Fitting a minibinder to an ABC transporter family protein

How does a small protein hold on to a surface that is greasy in one place and polar right beside it? That was the problem at this site on a bacterial ABC transporter family protein, where aromatic and aliphatic side chains lay among charged groups and loops with exposed backbone. Covering a greasy patch releases water favorably, but burying a polar group is costly unless it finds a new partner.

Here is the target: MTTAPTPAVAPRPVVEIARLSKTFGTGATKVPALIDIDLTIGTGEVVGLIGPSGSGKSTLLNCIGCITEPDSGAIRLDGRAIFDGKWLIGDLRRLRLETIGFIFQFHNLLPFLSAWENVAIVRTLMGESPERAKARAMELLGYLQVDHRADALPSKLSGGEAQRVAIARALANEPRIILADEPTAALDSERAAIVIDLMKQVAIERNAAVIVVTHDEKIFSRLDRMVHLRDGRIVEVVSSRA

And here is the starting binder, 78 residues long: MKKFTKKEEKLFLEELEELKEDLEKAIETGDPEKVYKKARDILYMEILLGYPHSEVDEVLFRYEIAQDKKEKKKKKRR

All structures and binding effects here were computed, not observed. Each variant was built on the best design so far, the template, and its substitutions were kept only if predicted binding improved.

We begin with F4I and Y44F, which left the binder's predicted affinity about the same. Isoleucine kept the target's L125 but lost I121, while phenylalanine still lay against the target's F104 and R169 without tyrosine's hydrogen bond to R169. That bond therefore seemed dispensable.

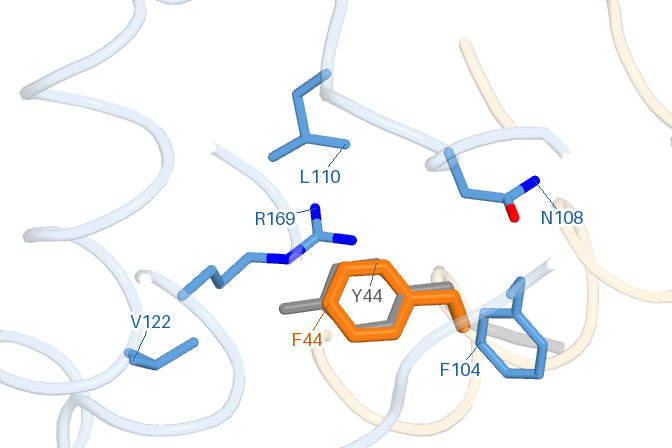
Y44F near the target's F104 and R169, with the old side chain gray, the new one orange and target residues blue. Dashes in these pictures mark polar contacts in a single prediction; some don't hold up in repeat predictions, and the text doesn't count them.

With L11E and D57H included, the binder was expected to underperform the template. Position 11 still touched the target's F112, though now with a charged side chain. Histidine kept a hydrogen bond to the target's T68 and added one to the I67 backbone, but left F24. Either substitution could have been responsible.

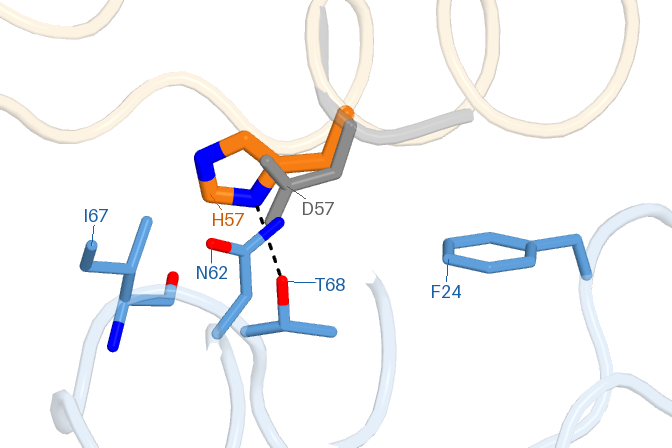
D57H with the target's F24, I67 and T68.

Predicted binding after F12Y and R40E was stronger, and this variant became the template. Tyrosine kept the target's F112 and I121 but lost L110. Glutamate gave up a salt bridge to the target's D181, leaving two negative charges close together, yet hydrogen-bonded to the backbone of Q105 and F106. The binder's P52 and S54 also gained backbone hydrogen bonds to the target's R96 and I67. Together, these gains may have outweighed the repulsion.

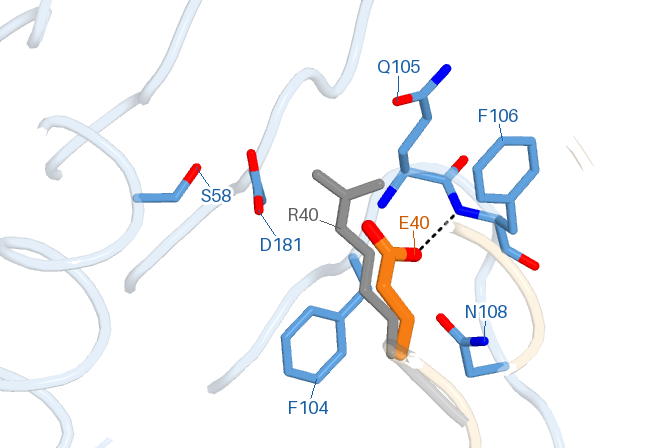
R40E with the target's F104, Q105, F106 and D181.

The F4L and R62W substitutions lowered the computed affinity. Leucine held the target's L125 but not I121. Tryptophan reached the target's F24, G25 and V31, giving up arginine's hydrogen bond to the T29 backbone. Since losing I121 at position 4 had been tolerated earlier, suspicion fell on the tryptophan.

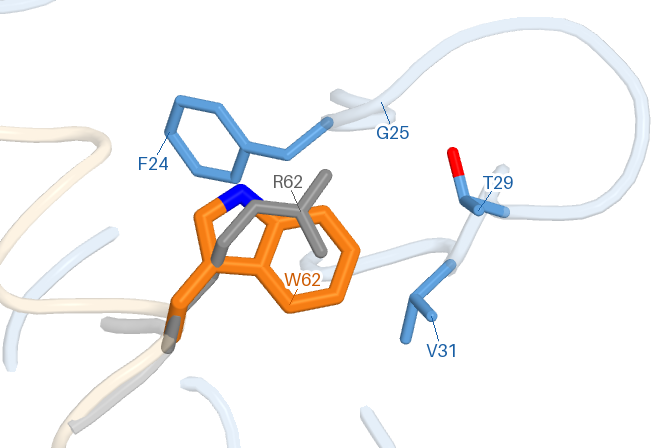
R62W with the target's F24, G25, T29 and V31.

Carrying K37R and E40D, the binder was predicted to track the template closely. Arginine stayed on the target's F106 and added a backbone hydrogen bond to N108. The shorter aspartate remained on the target's F104 but lost the bonds to Q105 and F106, so those were apparently either inessential or compensated for.

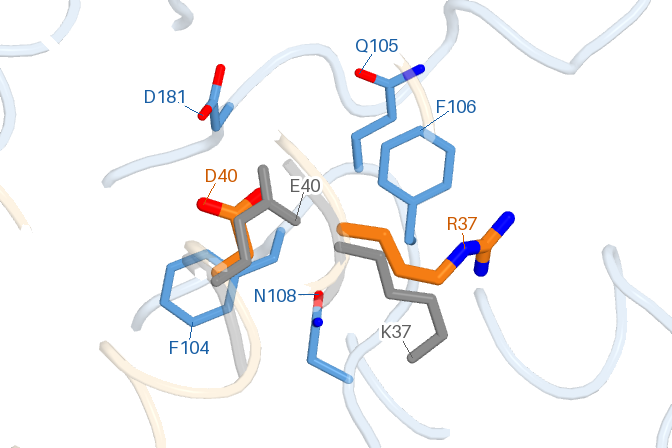
E40D and K37R with the target's F104, F106, N108 and D181.

After F61H and R62E, modelled binding was far weaker. Phenylalanine had covered the target's F24, V31, A33 and G54, whereas the smaller, more polar histidine reached only F24. Glutamate lost arginine's hold on the target's T29 and found no lasting partner. Two neighboring attachments thus loosened at once, which probably explains the size of the drop.

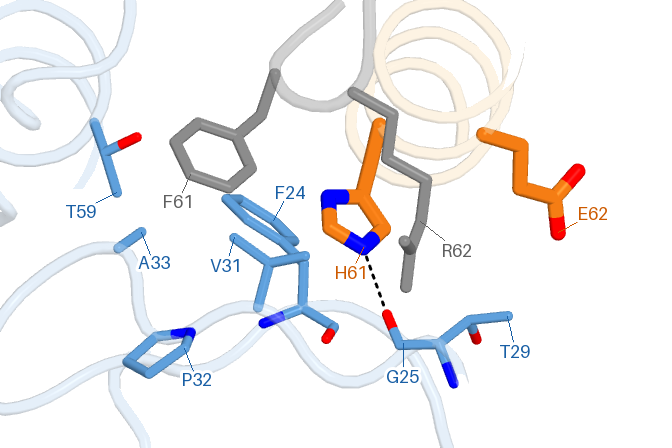
F61H and R62E with the target's F24, T29, V31 and A33.

Introducing F61Y and E64N decreased the predicted affinity. Tyrosine preserved the ring's contacts and added a hydrogen bond to the backbone of the target's G54, while position 64 still touched the target's S53 but lost a backbone hydrogen bond there. These contacts did not clearly explain the decline.

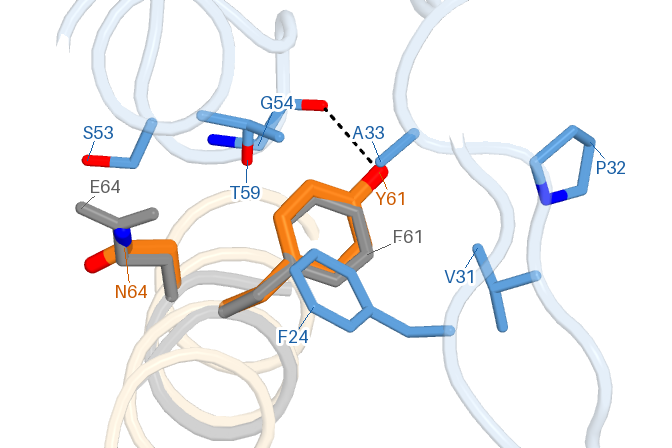
F61Y and E64N with the target's F24, V31, S53 and G54.

With D41T and D57M, the binder was expected to fall far behind the template. Threonine retained the hydrogen bond to the target's N108. Methionine, however, abandoned the target's F24 and T68 for S58 and N62, losing aspartate's hydrogen bond to T68. That made position 57 the likelier cause.

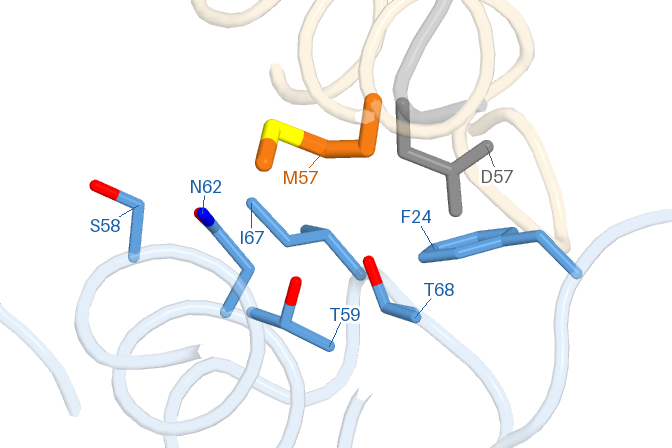
D57M with the target's F24, S58, N62 and T68.

Computed binding after E40N and E46Y was weaker. Position 46 only grazed the target's R96, before and after. Asparagine lost the bonds to the target's Q105 and F106, but so had aspartate, without a net penalty. The difference might lie in the missing charge, the new tyrosine, or the lost backbone bond between the binder's S54 and the target's I67.

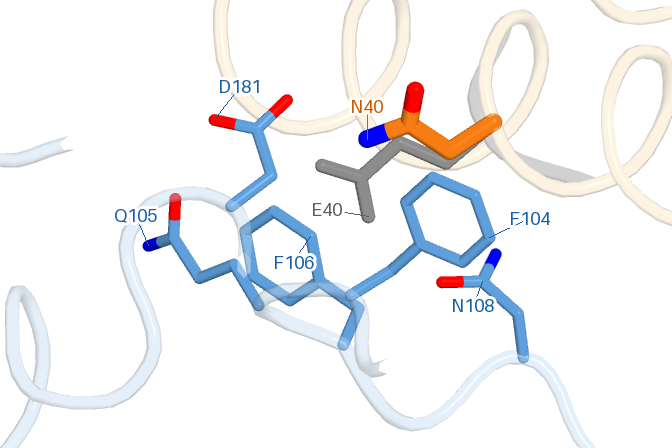
E40N with the target's F104, Q105 and F106.

The E58W and D68N substitutions sharply reduced the predicted affinity. Tryptophan stayed against the target's F24 but lost glutamate's hydrogen bond to the G25 backbone, and the binder's R62 lost its bond to the target's T29. Asparagine gained a bond to the backbone of the target's S53, apparently too little to compensate.

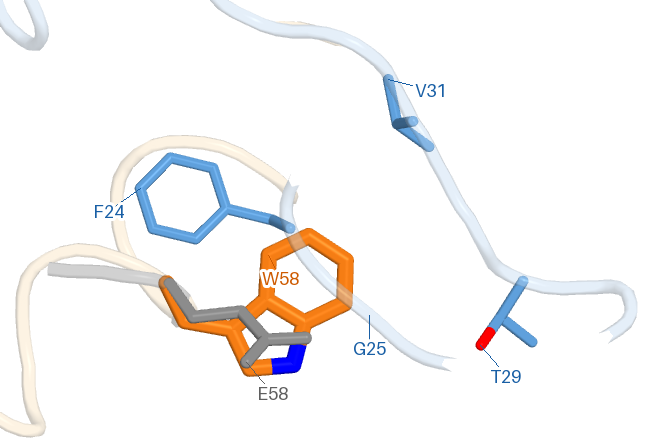
E58W with the target's F24, G25 and T29.

A binder bearing L48F and D57S was predicted to trail the template. Phenylalanine extended leucine's contact with the target's L110 to I121 and L125. Serine still hydrogen-bonded to the target's T68 but lost F24, and the backbone bonds from the binder's P52 and S54 disappeared. More hydrophobic contact, it seemed, was no guarantee of improvement.

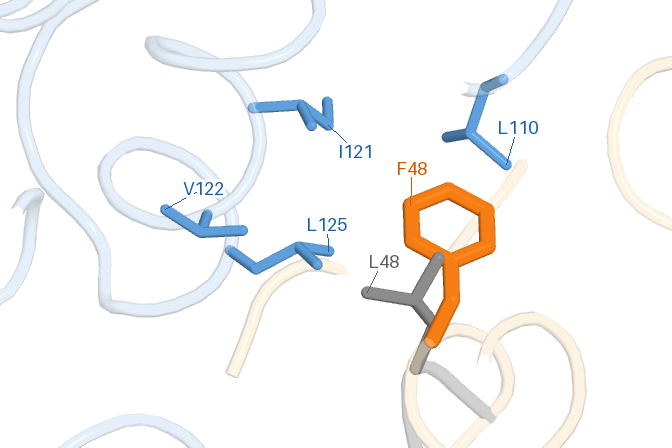
L48F with the target's L110, I121 and L125.

Modelled binding after D41Q and Y44W was stronger, and both substitutions joined the template. Glutamine only brushed the target's N108, where aspartate had made a hydrogen bond. Tryptophan lost the hydrogen bond to the target's R169 but kept contact with it and F104, and spread onto F102, N108 and V122. Fuller packing by the larger ring was the likely benefit, although neither substitution was tried alone.

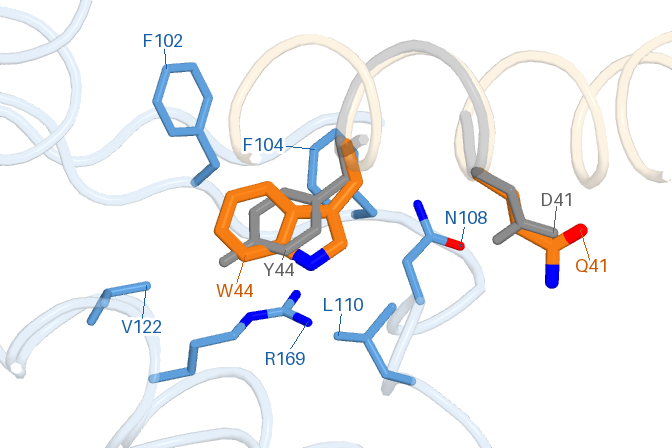
Y44W and D41Q with the target's F102, F104, N108, V122 and R169.

Adding I47M and E64N decreased the computed affinity. Methionine kept the target's I67 and F102 and also reached R96 and F104, but the binder's W44 lost contact with F102, perhaps through crowding. Asparagine, meanwhile, lacked the hydrogen bond that glutamate made to the target's S58 in this template.

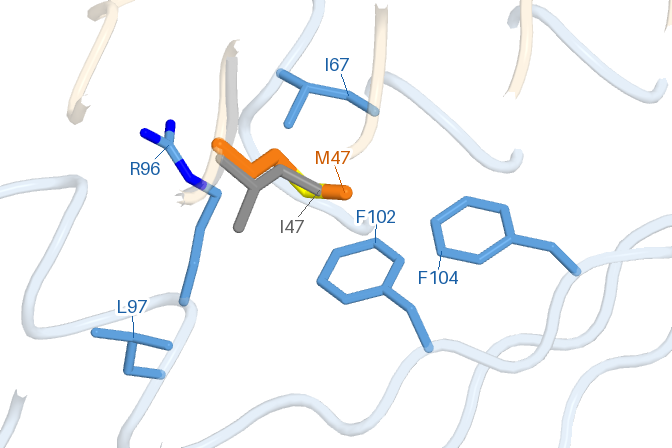
I47M with the target's I67, R96, F102 and F104.

With K37L and I47M, the binder was expected to underperform the template. Leucine touched the target's F106 as lysine had. Methionine again reached the target's R96, and again the binder's W44 came away from the target's F102. The repetition supported the idea of crowding without proving it.

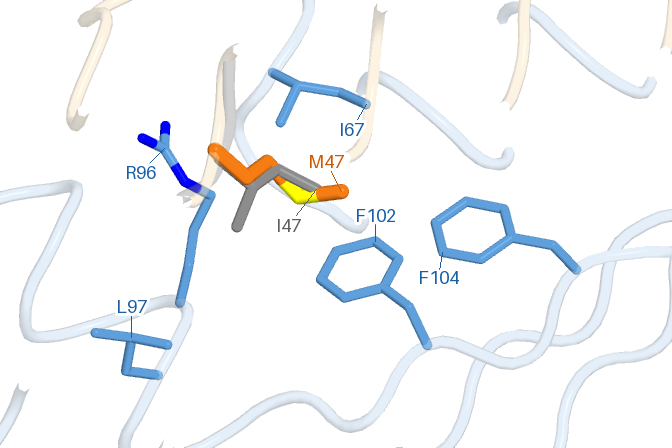
I47M beside the target's I67, R96 and F102.

Predicted binding after E8I and D57E was weaker. Position 8 had no lasting target contact in either form. Glutamate kept aspartate's charge and its contact with the target's F24 and T68, but touched N62 and hydrogen-bonded to T59 instead of T68. Length may therefore have mattered, though an effect of isoleucine on the binder's own helix remained possible.

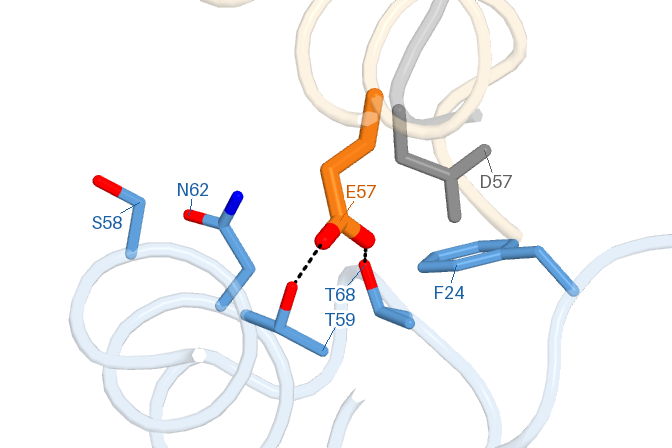
D57E with the target's F24, T59, N62 and T68.

The K2S and G50Y substitutions greatly lowered the modelled affinity. Lysine had rested on the target's L125, joined backbone to backbone by a hydrogen bond, whereas serine only skimmed that region. The binder's M1 and L11 lost hydrophobic contacts too. Tyrosine gained firmer contact with the target's R93, but replacing a flexible glycine may have strained the binder's loop.

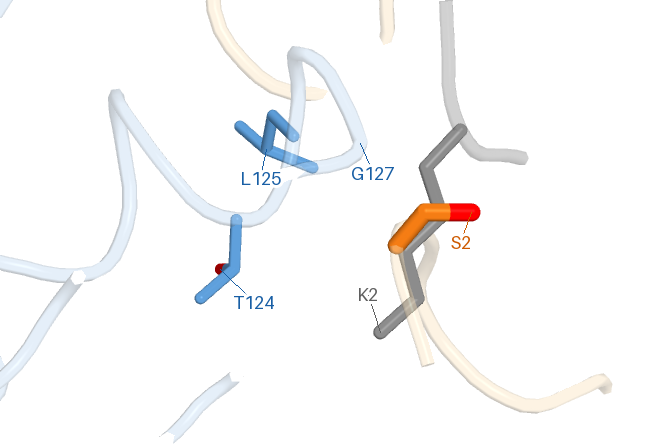
K2S with the target's T124, L125 and G127.

With E58D and E64Y in place, the binder was predicted to fall short of the template. Both positions kept their packing partners, the target's F24 and S53, but lost their hydrogen bonds to its G25 backbone and S58. Aspartate was plausibly too short, and tyrosine a poor stand-in for a carboxylate.

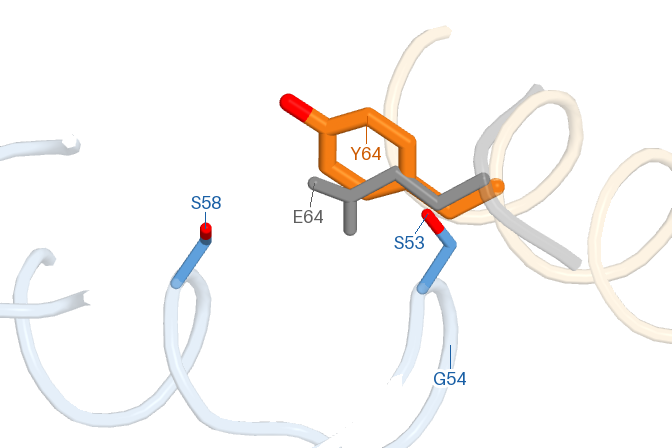
E64Y with the target's S53, G54 and S58.

The best design, then, carried F12Y, R40E, D41Q and Y44W, and was predicted to bind more strongly than the starting binder.

Here is its sequence: MKKFTKKEEKLYLEELEELKEDLEKAIETGDPEKVYKKAEQILWMEILLGYPHSEVDEVLFRYEIAQDKKEKKKKKRR

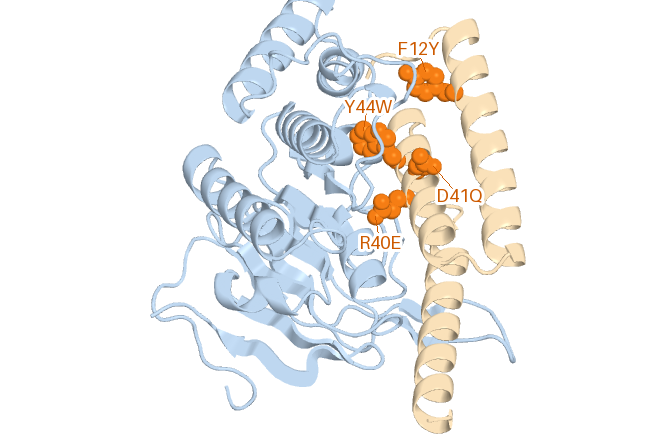
The whole final complex, with the target pale blue, the binder pale orange and the side chains that differ from the start as orange spheres.

So what did this target want? Substitutions came in pairs, so each lesson is an inference. In the binder's second helix, the predictions favored a large aromatic, W44, against the target's F102, F104 and V122, with the binder's aliphatic I47 and L48 alongside. They favored an acidic side chain at position 40, despite the target's nearby D181. Toward the binder's amino terminus, they favored keeping M1 and K2 against the target's L125, and the binder's L11 and Y12 against the target's F112.

In the third helix, the predictions favored the original side chains: the binder's F61 as a nonpolar ring over the target's F24, V31 and A33, and its D57, E58, R62 and E64 as hydrogen-bond partners for the target's T68, G25, T29 and S58, respectively. Every variant that altered this helix had weaker predicted binding, even when charge was conserved. The predictions also argued against methionine at position 47, against changing K2 and G50 together, and against adding contacts at one position at the expense of those its neighbors already made.